Ranked antibody variants against an acetyl-CoA dehydrogenase-like domain

The target is an acetyl-CoA dehydrogenase-like C-terminal domain-containing protein from Gammaproteobacteria.

Target sequence: MFADEIRHFTANASAELGEFTQPLNAAVDTLDELTAWLLDRAQGNPNEIGAASVEYLQVFGYTAYAYMWALMAKAAIGKATEDDFYAGKLGTARFYFARLLPRIHSLSASVKAGSESLYELDVAHF

Starting antibody Fv, with each chain numbered sequentially: VH: QVQLVQSGAEVKKPGASVKVSCKASGYIFRFAYIHWVRQAPGQGLEWMGYIYPKDDLTKYNEKFKGKATMTSDTSASTAYMELSSLRSDDTAVYYCARKRTGGLYLAYWGQGTTVTVSS VL: DIVMTQSPSTLSASVGDRVTITCKASQSVGDFFAWYQQKPGKAPKLLISDASTLQSGVPSRFSGSGSGTEFTLTISSLQPDDFATYFCQQVGAFPQTFGQGTKLEIK

Backbone model:
Amino acid sequence: MFADEIRHFTANASAELGEFTQPLNAAVDTLDELTAWLLDRAQGNPNEIGAASVEYLQVFGYTAYAYMWALMAKAAIGKATEDDFYAGKLGTARFYFARLLPRIHSLSASVKAGSESLYELDVAHF
Amino acid sequence: QVQLVQSGAEVKKPGASVKVSCKASGYIFRFAYIHWVRQAPGQGLEWMGYIYPKDDLTKYNEKFKGKATMTSDTSASTAYMELSSLRSDDTAVYYCARKRTGGLYLAYWGQGTTVTVSS
Amino acid sequence: DIVMTQSPSTLSASVGDRVTITCKASQSVGDFFAWYQQKPGKAPKLLISDASTLQSGVPSRFSGSGSGTEFTLTISSLQPDDFATYFCQQVGAFPQTFGQGTKLEIK
């Protein structure tokens, strides 16, 4: 399971990576909550998966990229003071975690609102 | 509502063990970390570690490795912390706590369990 | 470990006073920082997350500021319910660490 791989990484990561591993754990918590929410809805109405699938895949994608940048930060953090290449990678990882990863919050809300919004747009009255 | 309800106070002799429980409700237990925090009498708070119940995946503060063992029982929605080889300086209140989903800070706390180690 | 040092350790104040508690980190923790309130016999309560974000249900007289290594909790007009111990926390590195606490007492 991809989420399990991330949680094992963060559990074993060194203390200096806390700025990456703690938000990464929070992101994978969000992803797991959405996965459970969608599976619960799908038992009652399989169309709920289709209605929310774009936003869910975006949360998954943002989380996966966060993991990739955390791996890059792991490789870079001990070398960044001596090498501009690694300083640049570490800076990009920090930018991703500060500016791009937070987008999962609004996408998560959209996942939970998904099928109701679509049905309201498609039907003049409900 | 998220609730964490801990087991009652314990009085133990030096050398004994104690196992504190933390029963969770109001959320899907296996998908949220449970953190443990101790507070010695008149002292501040110390983060002891966490457990992720789905996999029993743990991370310990190095200070408490060998002293504390964190486990969980997902069928009972309960996390446990066992303290071994108790000494008088293990006397403290022990809390379980949880972050909000997607958050970084401990938003939900158990009521605390007082462990007193006395000869 | 990142050491979080609060000052003062004890603060005596009267209802209506403006009070300020500071917390210094031994290394930068960015904004990975929180304030908690604890009353005797109770669990800590999260007041402020990410250095300055007030938690739901916390009165607006509480505010937090700072970044990096120095952080401040301010209560603009002290109320009777505010007499408690306050703890800062960093979560920027493992292990997460708390300050030693500031006890706010009635004068």

All structures and binding effects described here are computed predictions, and none has been measured.

The first trial is VH Y52L + VH L57T + VL F32R. In the starting design, VH Y52 hydrogen-bonds to target R7 and D32, VH L57 rests against target R7, H8 and A11, and VL F32 leans on target P23. The short version for this trio: likely much worse binding. The variant has no reliable modelled position on the target, so its contacts are unknown. Losing two aromatic rings and shortening a leucine plausibly removes too much contact surface. The start remains the parent sequence, the best design so far and the base for the next trial.

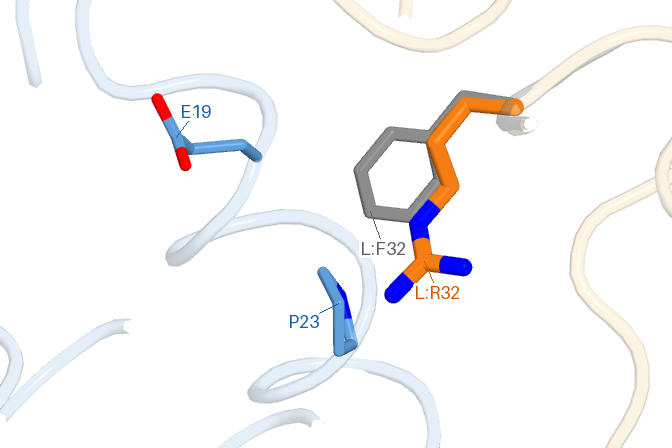
VL F32R overlaid on the parent's pose near target E19 and P23, with the old side chain gray, the new one orange and target residues blue. Here and below, any dashes link polar atoms that lie close in one sampled model; the discussion ignores those that don't recur across predictions.

Next comes VH Y52R + VH K59L + VL F94Y. Besides the tyrosine facing target R7, this replaces VH K59, which hydrogen-bonds to the backbone of target T10, A11 and A13, and VL F94, which sits against target A15 and Q22. The combination likely disfavors complex formation by a wide margin. No clear binding arrangement emerges. An arginine beside target R7 could be repelled, and a leucine side chain cannot donate hydrogen bonds, but neither effect is tested alone.

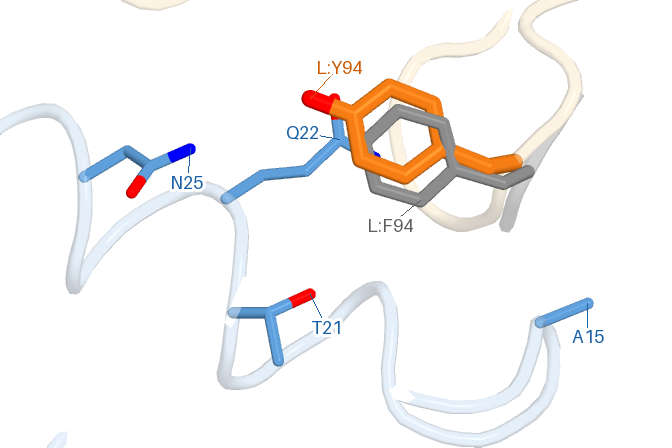
VL F94Y overlaid on the parent's pose, with target A15, T21, Q22 and N25.

The third trial is VH L57I + VH G102V + VL A93P. VH L57 in CDR-H2 covers target R7, H8 and A11. VH G102 in CDR-H3 grazes target A26, D29, T30 and H105, while VL A93 in CDR-L3 brushes target A15, G18 and Q22. Looking at these replacements, the predicted binding verdict is strongly unfavorable. The complex is too uncertain to read contacts from. All three new residues restrict the backbone more than the old ones, which may distort the loops.

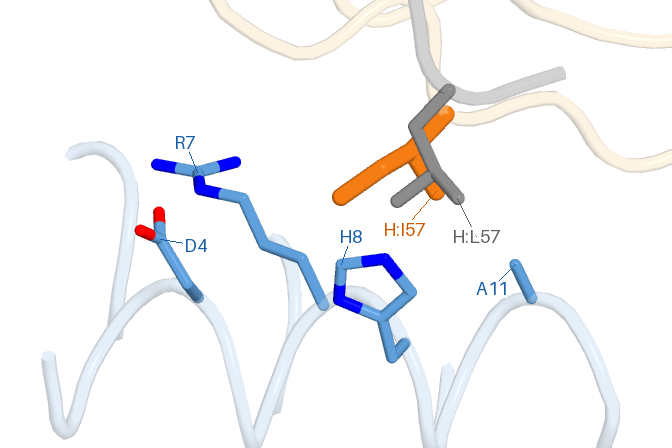
VH L57I with target D4, R7, H8 and A11.

The fourth trial is VL V91S, at a CDR-L3 position whose backbone hydrogen-bonds to target Q22. What VL V91S is predicted to do to binding is strengthen it. Serine keeps the backbone bond, and VL F32 loses its packing against target P23, so the contacts do not explain the gain. A smaller, polar side chain may simply suit the loop better. VL V91S joins the parent sequence.

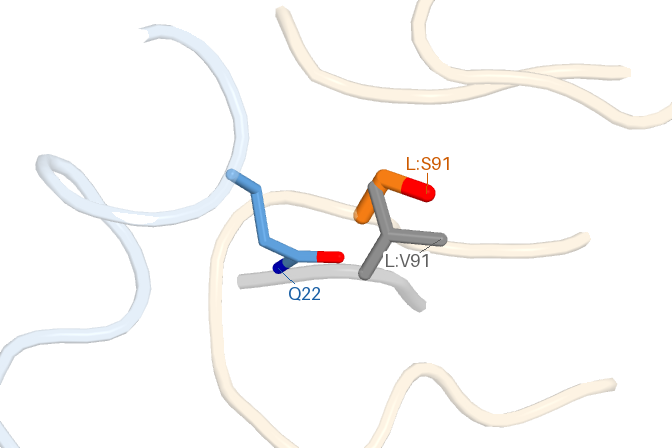
VL V91S with target Q22.

The fifth trial is VH G102H + VL F94W. The glycine lies lightly against target A26, D29, T30 and H105, and the phenylalanine now rests on target A15. The thing to know about this pair is that it is expected to weaken the interaction with the target severely. The antibody cannot be placed with any certainty. Both replacements add bulk, so crowding at either site is a reasonable guess.

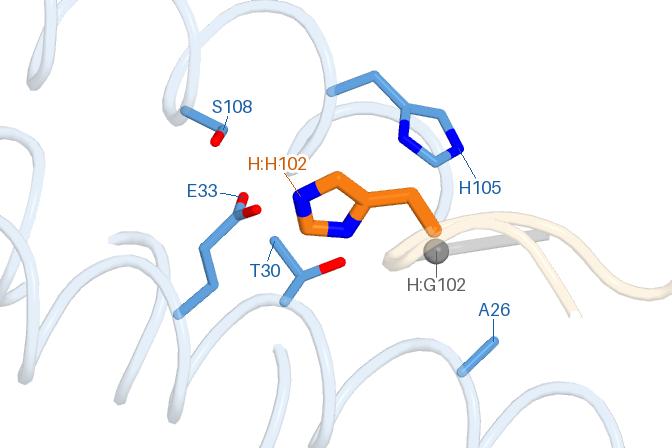
VH G102H overlaid on the parent's pose, with target A26, T30, E33, H105 and S108.

The sixth trial is VH T101Y, in CDR-H3, where threonine nestles against target D29 and E33, one helical turn apart. In the VH T101Y variant, the modelled bond with the target is far weaker than in the parent sequence. There is no dependable structure to inspect, but the loss belongs to this one replacement. A tyrosine ring is probably too large for a position so close to the helix.

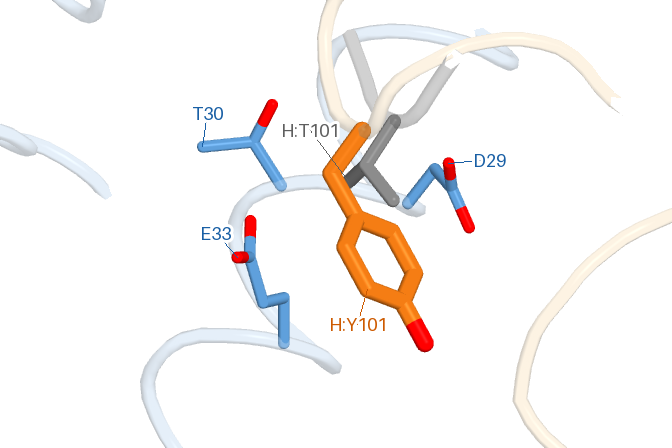
VH T101Y with target D29, T30 and E33.

The seventh trial is VH Y52F. In the current parent sequence, this CDR-H2 tyrosine both lies against target R7 and hydrogen-bonds to it. The short version for VH Y52F: likely much worse binding. Phenylalanine keeps the packing but loses the hydrogen bond, and the backbone bond from VL S91 to target Q22 also disappears. The two side chains differ only by a hydroxyl, which suggests that this group helps hold the antibody in place.

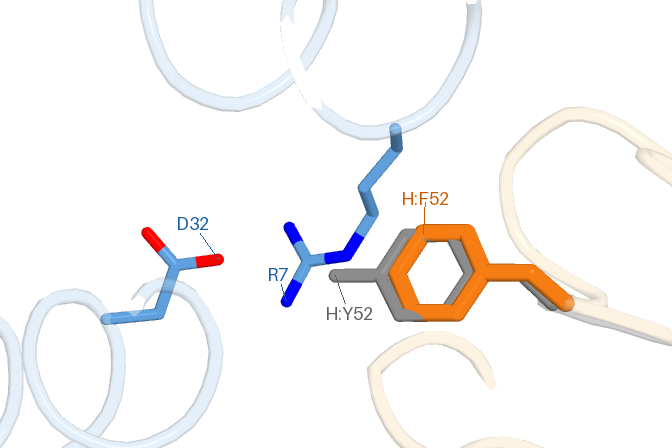
VH Y52F with target R7 and D32.

The eighth trial is VH D55R + VH T101V + VH G102Q. VH D55 sits near the similarly charged target D4, VH T101 contacts target D29 and E33, and VH G102 skims the neighboring surface. Together these likely disfavor complex formation strongly. No trustworthy bound structure results. Reversing the charge near target D4 looks helpful on paper, but any benefit may be outweighed by losing the threonine hydroxyl or filling the space beside the glycine.

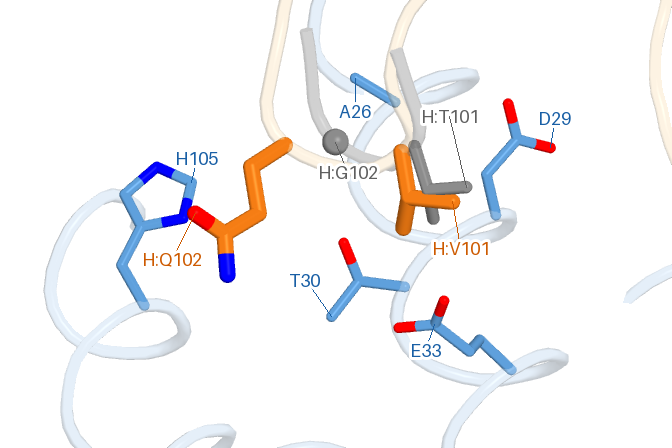
VH G102Q and VH T101V overlaid on the parent's pose, with target A26, D29, T30, E33 and H105.

The ninth trial, VH Y50R + VH D55P + VH T58V, falls entirely within CDR-H2. VH Y50 makes glancing contact with target T10, A11 and N25, VH D55 neighbors target D4, and VH T58 just reaches target A11. Looking at this set, the computed binding verdict is very unfavorable. With the binding geometry unresolved, the cause stays open. Proline could bend the loop that carries VH Y52, or arginine could fit poorly in place of the ring.

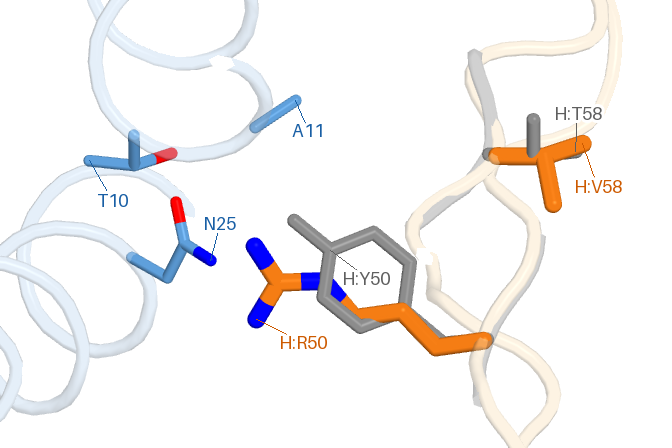
VH Y50R and VH T58V overlaid on the parent's pose, with target T10, A11 and N25.

The tenth trial is VH R100K + VL G92L. VH R100 in CDR-H3 has no lasting contact with the target, while VL G92 in CDR-L3 shares a backbone-to-backbone hydrogen bond with target E19. What this pair is predicted to do to binding is strengthen it greatly. VL L92 settles against target G18 and E19, and its backbone now bonds to target Q22. VH K100 still makes no steady contact.

Elsewhere, VH F31 gains packing against target D32, and hydrogen bonds form from VH Y52 to target D32 and from VH T101 to target E33. In exchange, VH Y33 loses its packing against target D29, and VH K59 loses its bonds to target T10 and A13. Leucine covering the helix surface left open by target G18 is an appealing explanation, though the lysine could contribute by reshaping CDR-H3. Both replacements enter the parent sequence.

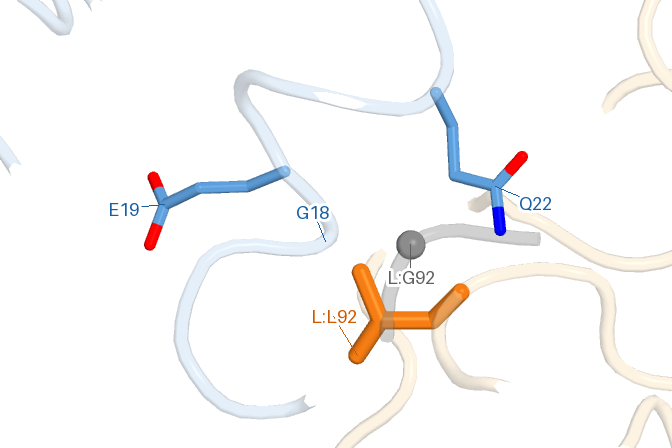
VL G92L with target G18, E19 and Q22.

The eleventh trial is VH G103Y, at a CDR-H3 glycine in faint contact with target A26. The thing to know about VH G103Y is that it likely leaves the interaction with the target about the same. The tyrosine also only brushes target A26, and VL F32 loses packing against target Q22. There seems to be room for the ring, but little for it to hold. The parent sequence is unchanged.

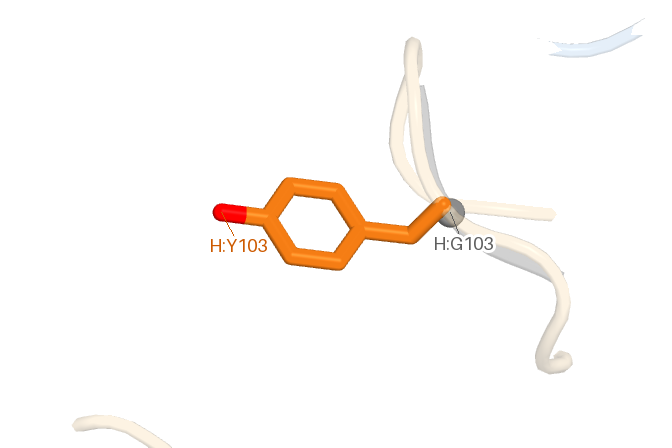
VH G103Y, with no target residue close enough to be drawn.

The twelfth trial is VH I28P + VH G102K + VL L92M. VH I28 in CDR-H1 grazes target A36, VH G102 skims target A26, D29 and T30, and VL L92 covers target G18 and E19 while its backbone bonds to target Q22. In this variant, the predicted bond with the target is much weaker than in the parent sequence. Its contacts cannot be assigned reliably. A long lysine may not fit where glycine does, although the other two replacements could share the blame.

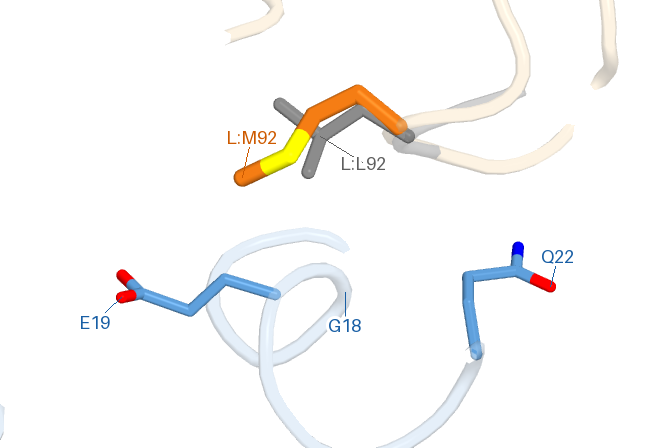
VL L92M overlaid on the parent's pose, with target G18, E19 and Q22.

The thirteenth trial is VH L104T + VL L92T. These leucines meet the same stretch of helix, with VH L104 against target Q22 and VL L92 over target G18 and E19. The short version for this pair: likely far worse binding. No well-defined complex is predicted. Threonine is shorter and more polar than leucine, so the pair probably gives up nonpolar cover on this patch.

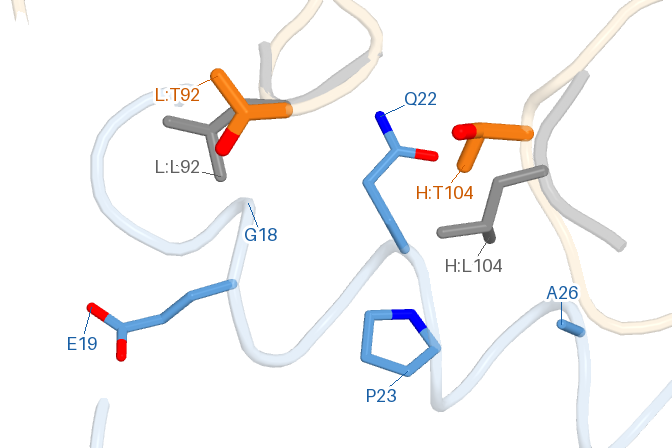
VL L92T and VH L104T overlaid on the parent's pose, with target G18, E19, Q22, P23 and A26.

The fourteenth trial is VH F31L + VH K54N + VH G103Y. VH F31 in CDR-H1 lies against target D32 and A36, VH K54 in CDR-H2 forms a salt bridge with target D4, and VH G103 just reaches target A26. This combination likely favors complex formation. VH Y103 now rests against target H105, while VH L31 and VH N54 keep only light contact with their old partners, and VH Y52 loses its bond to target D32.

Because VH G103Y alone makes little difference, the gain appears to need at least one of the other replacements. They may let the antibody shift so that the tyrosine reaches the histidine, or they may help independently. All three are carried forward.

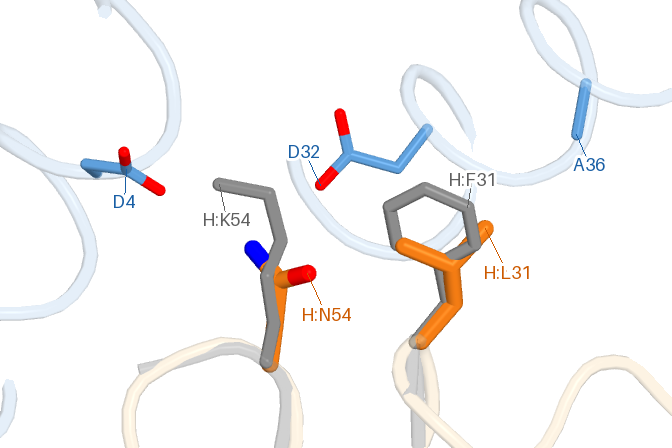
VH F31L and VH K54N with target D4, D32 and A36.

This variant is the best of the series, with a well-defined modelled interface and far better predicted binding than the start. It carries VH F31L + VH K54N + VH R100K + VH G103Y + VL V91S + VL G92L.

Final design: VH: QVQLVQSGAEVKKPGASVKVSCKASGYIFRLAYIHWVRQAPGQGLEWMGYIYPNDDLTKYNEKFKGKATMTSDTSASTAYMELSSLRSDDTAVYYCARKKTGYLYLAYWGQGTTVTVSS VL: DIVMTQSPSTLSASVGDRVTITCKASQSVGDFFAWYQQKPGKAPKLLISDASTLQSGVPSRFSGSGSGTEFTLTISSLQPDDFATYFCQQSLAFPQTFGQGTKLEIK

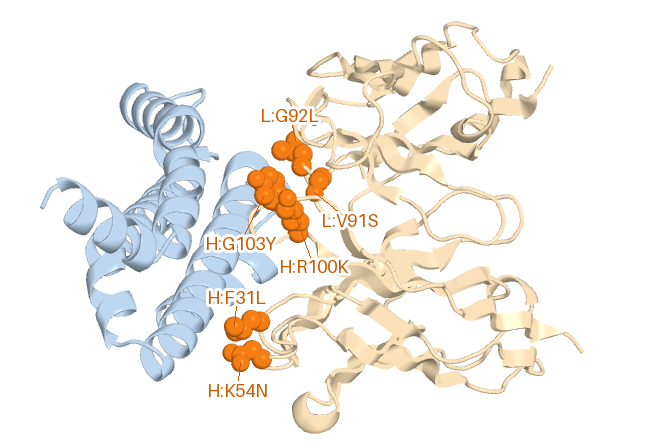
The whole final complex, with the target pale blue, the binder pale orange and side chains that differ from the start as orange spheres.

Against this largely helical site, the predictions favor tyrosines that both pack and hydrogen-bond: VH Y52 at target R7, where phenylalanine is a poor substitute, and the unvaried VH Y33 at target R7 and N25. VH L57 and VH K59 support them around target A11. The predictions also favor nonpolar cover over target G18, E19, Q22 and P23, supplied by VL L92, VL F32, VL F94 and VH L104, with serine preferred to valine at VL 91. In CDR-H3, they favor a compact threonine at VH 101 against target D29 and E33, and allow a ring at VH 103 near target H105.

The clearest things to avoid are removing the hydroxyl at VH 52 and placing a large ring at VH 101. Keeping glycine at VH 102 and the leucines at VL 92 and VH 104 also looks prudent, since every variant replacing them is predicted to bind far worse, though always with more than one replacement present. The salt bridge to target D4 appears dispensable.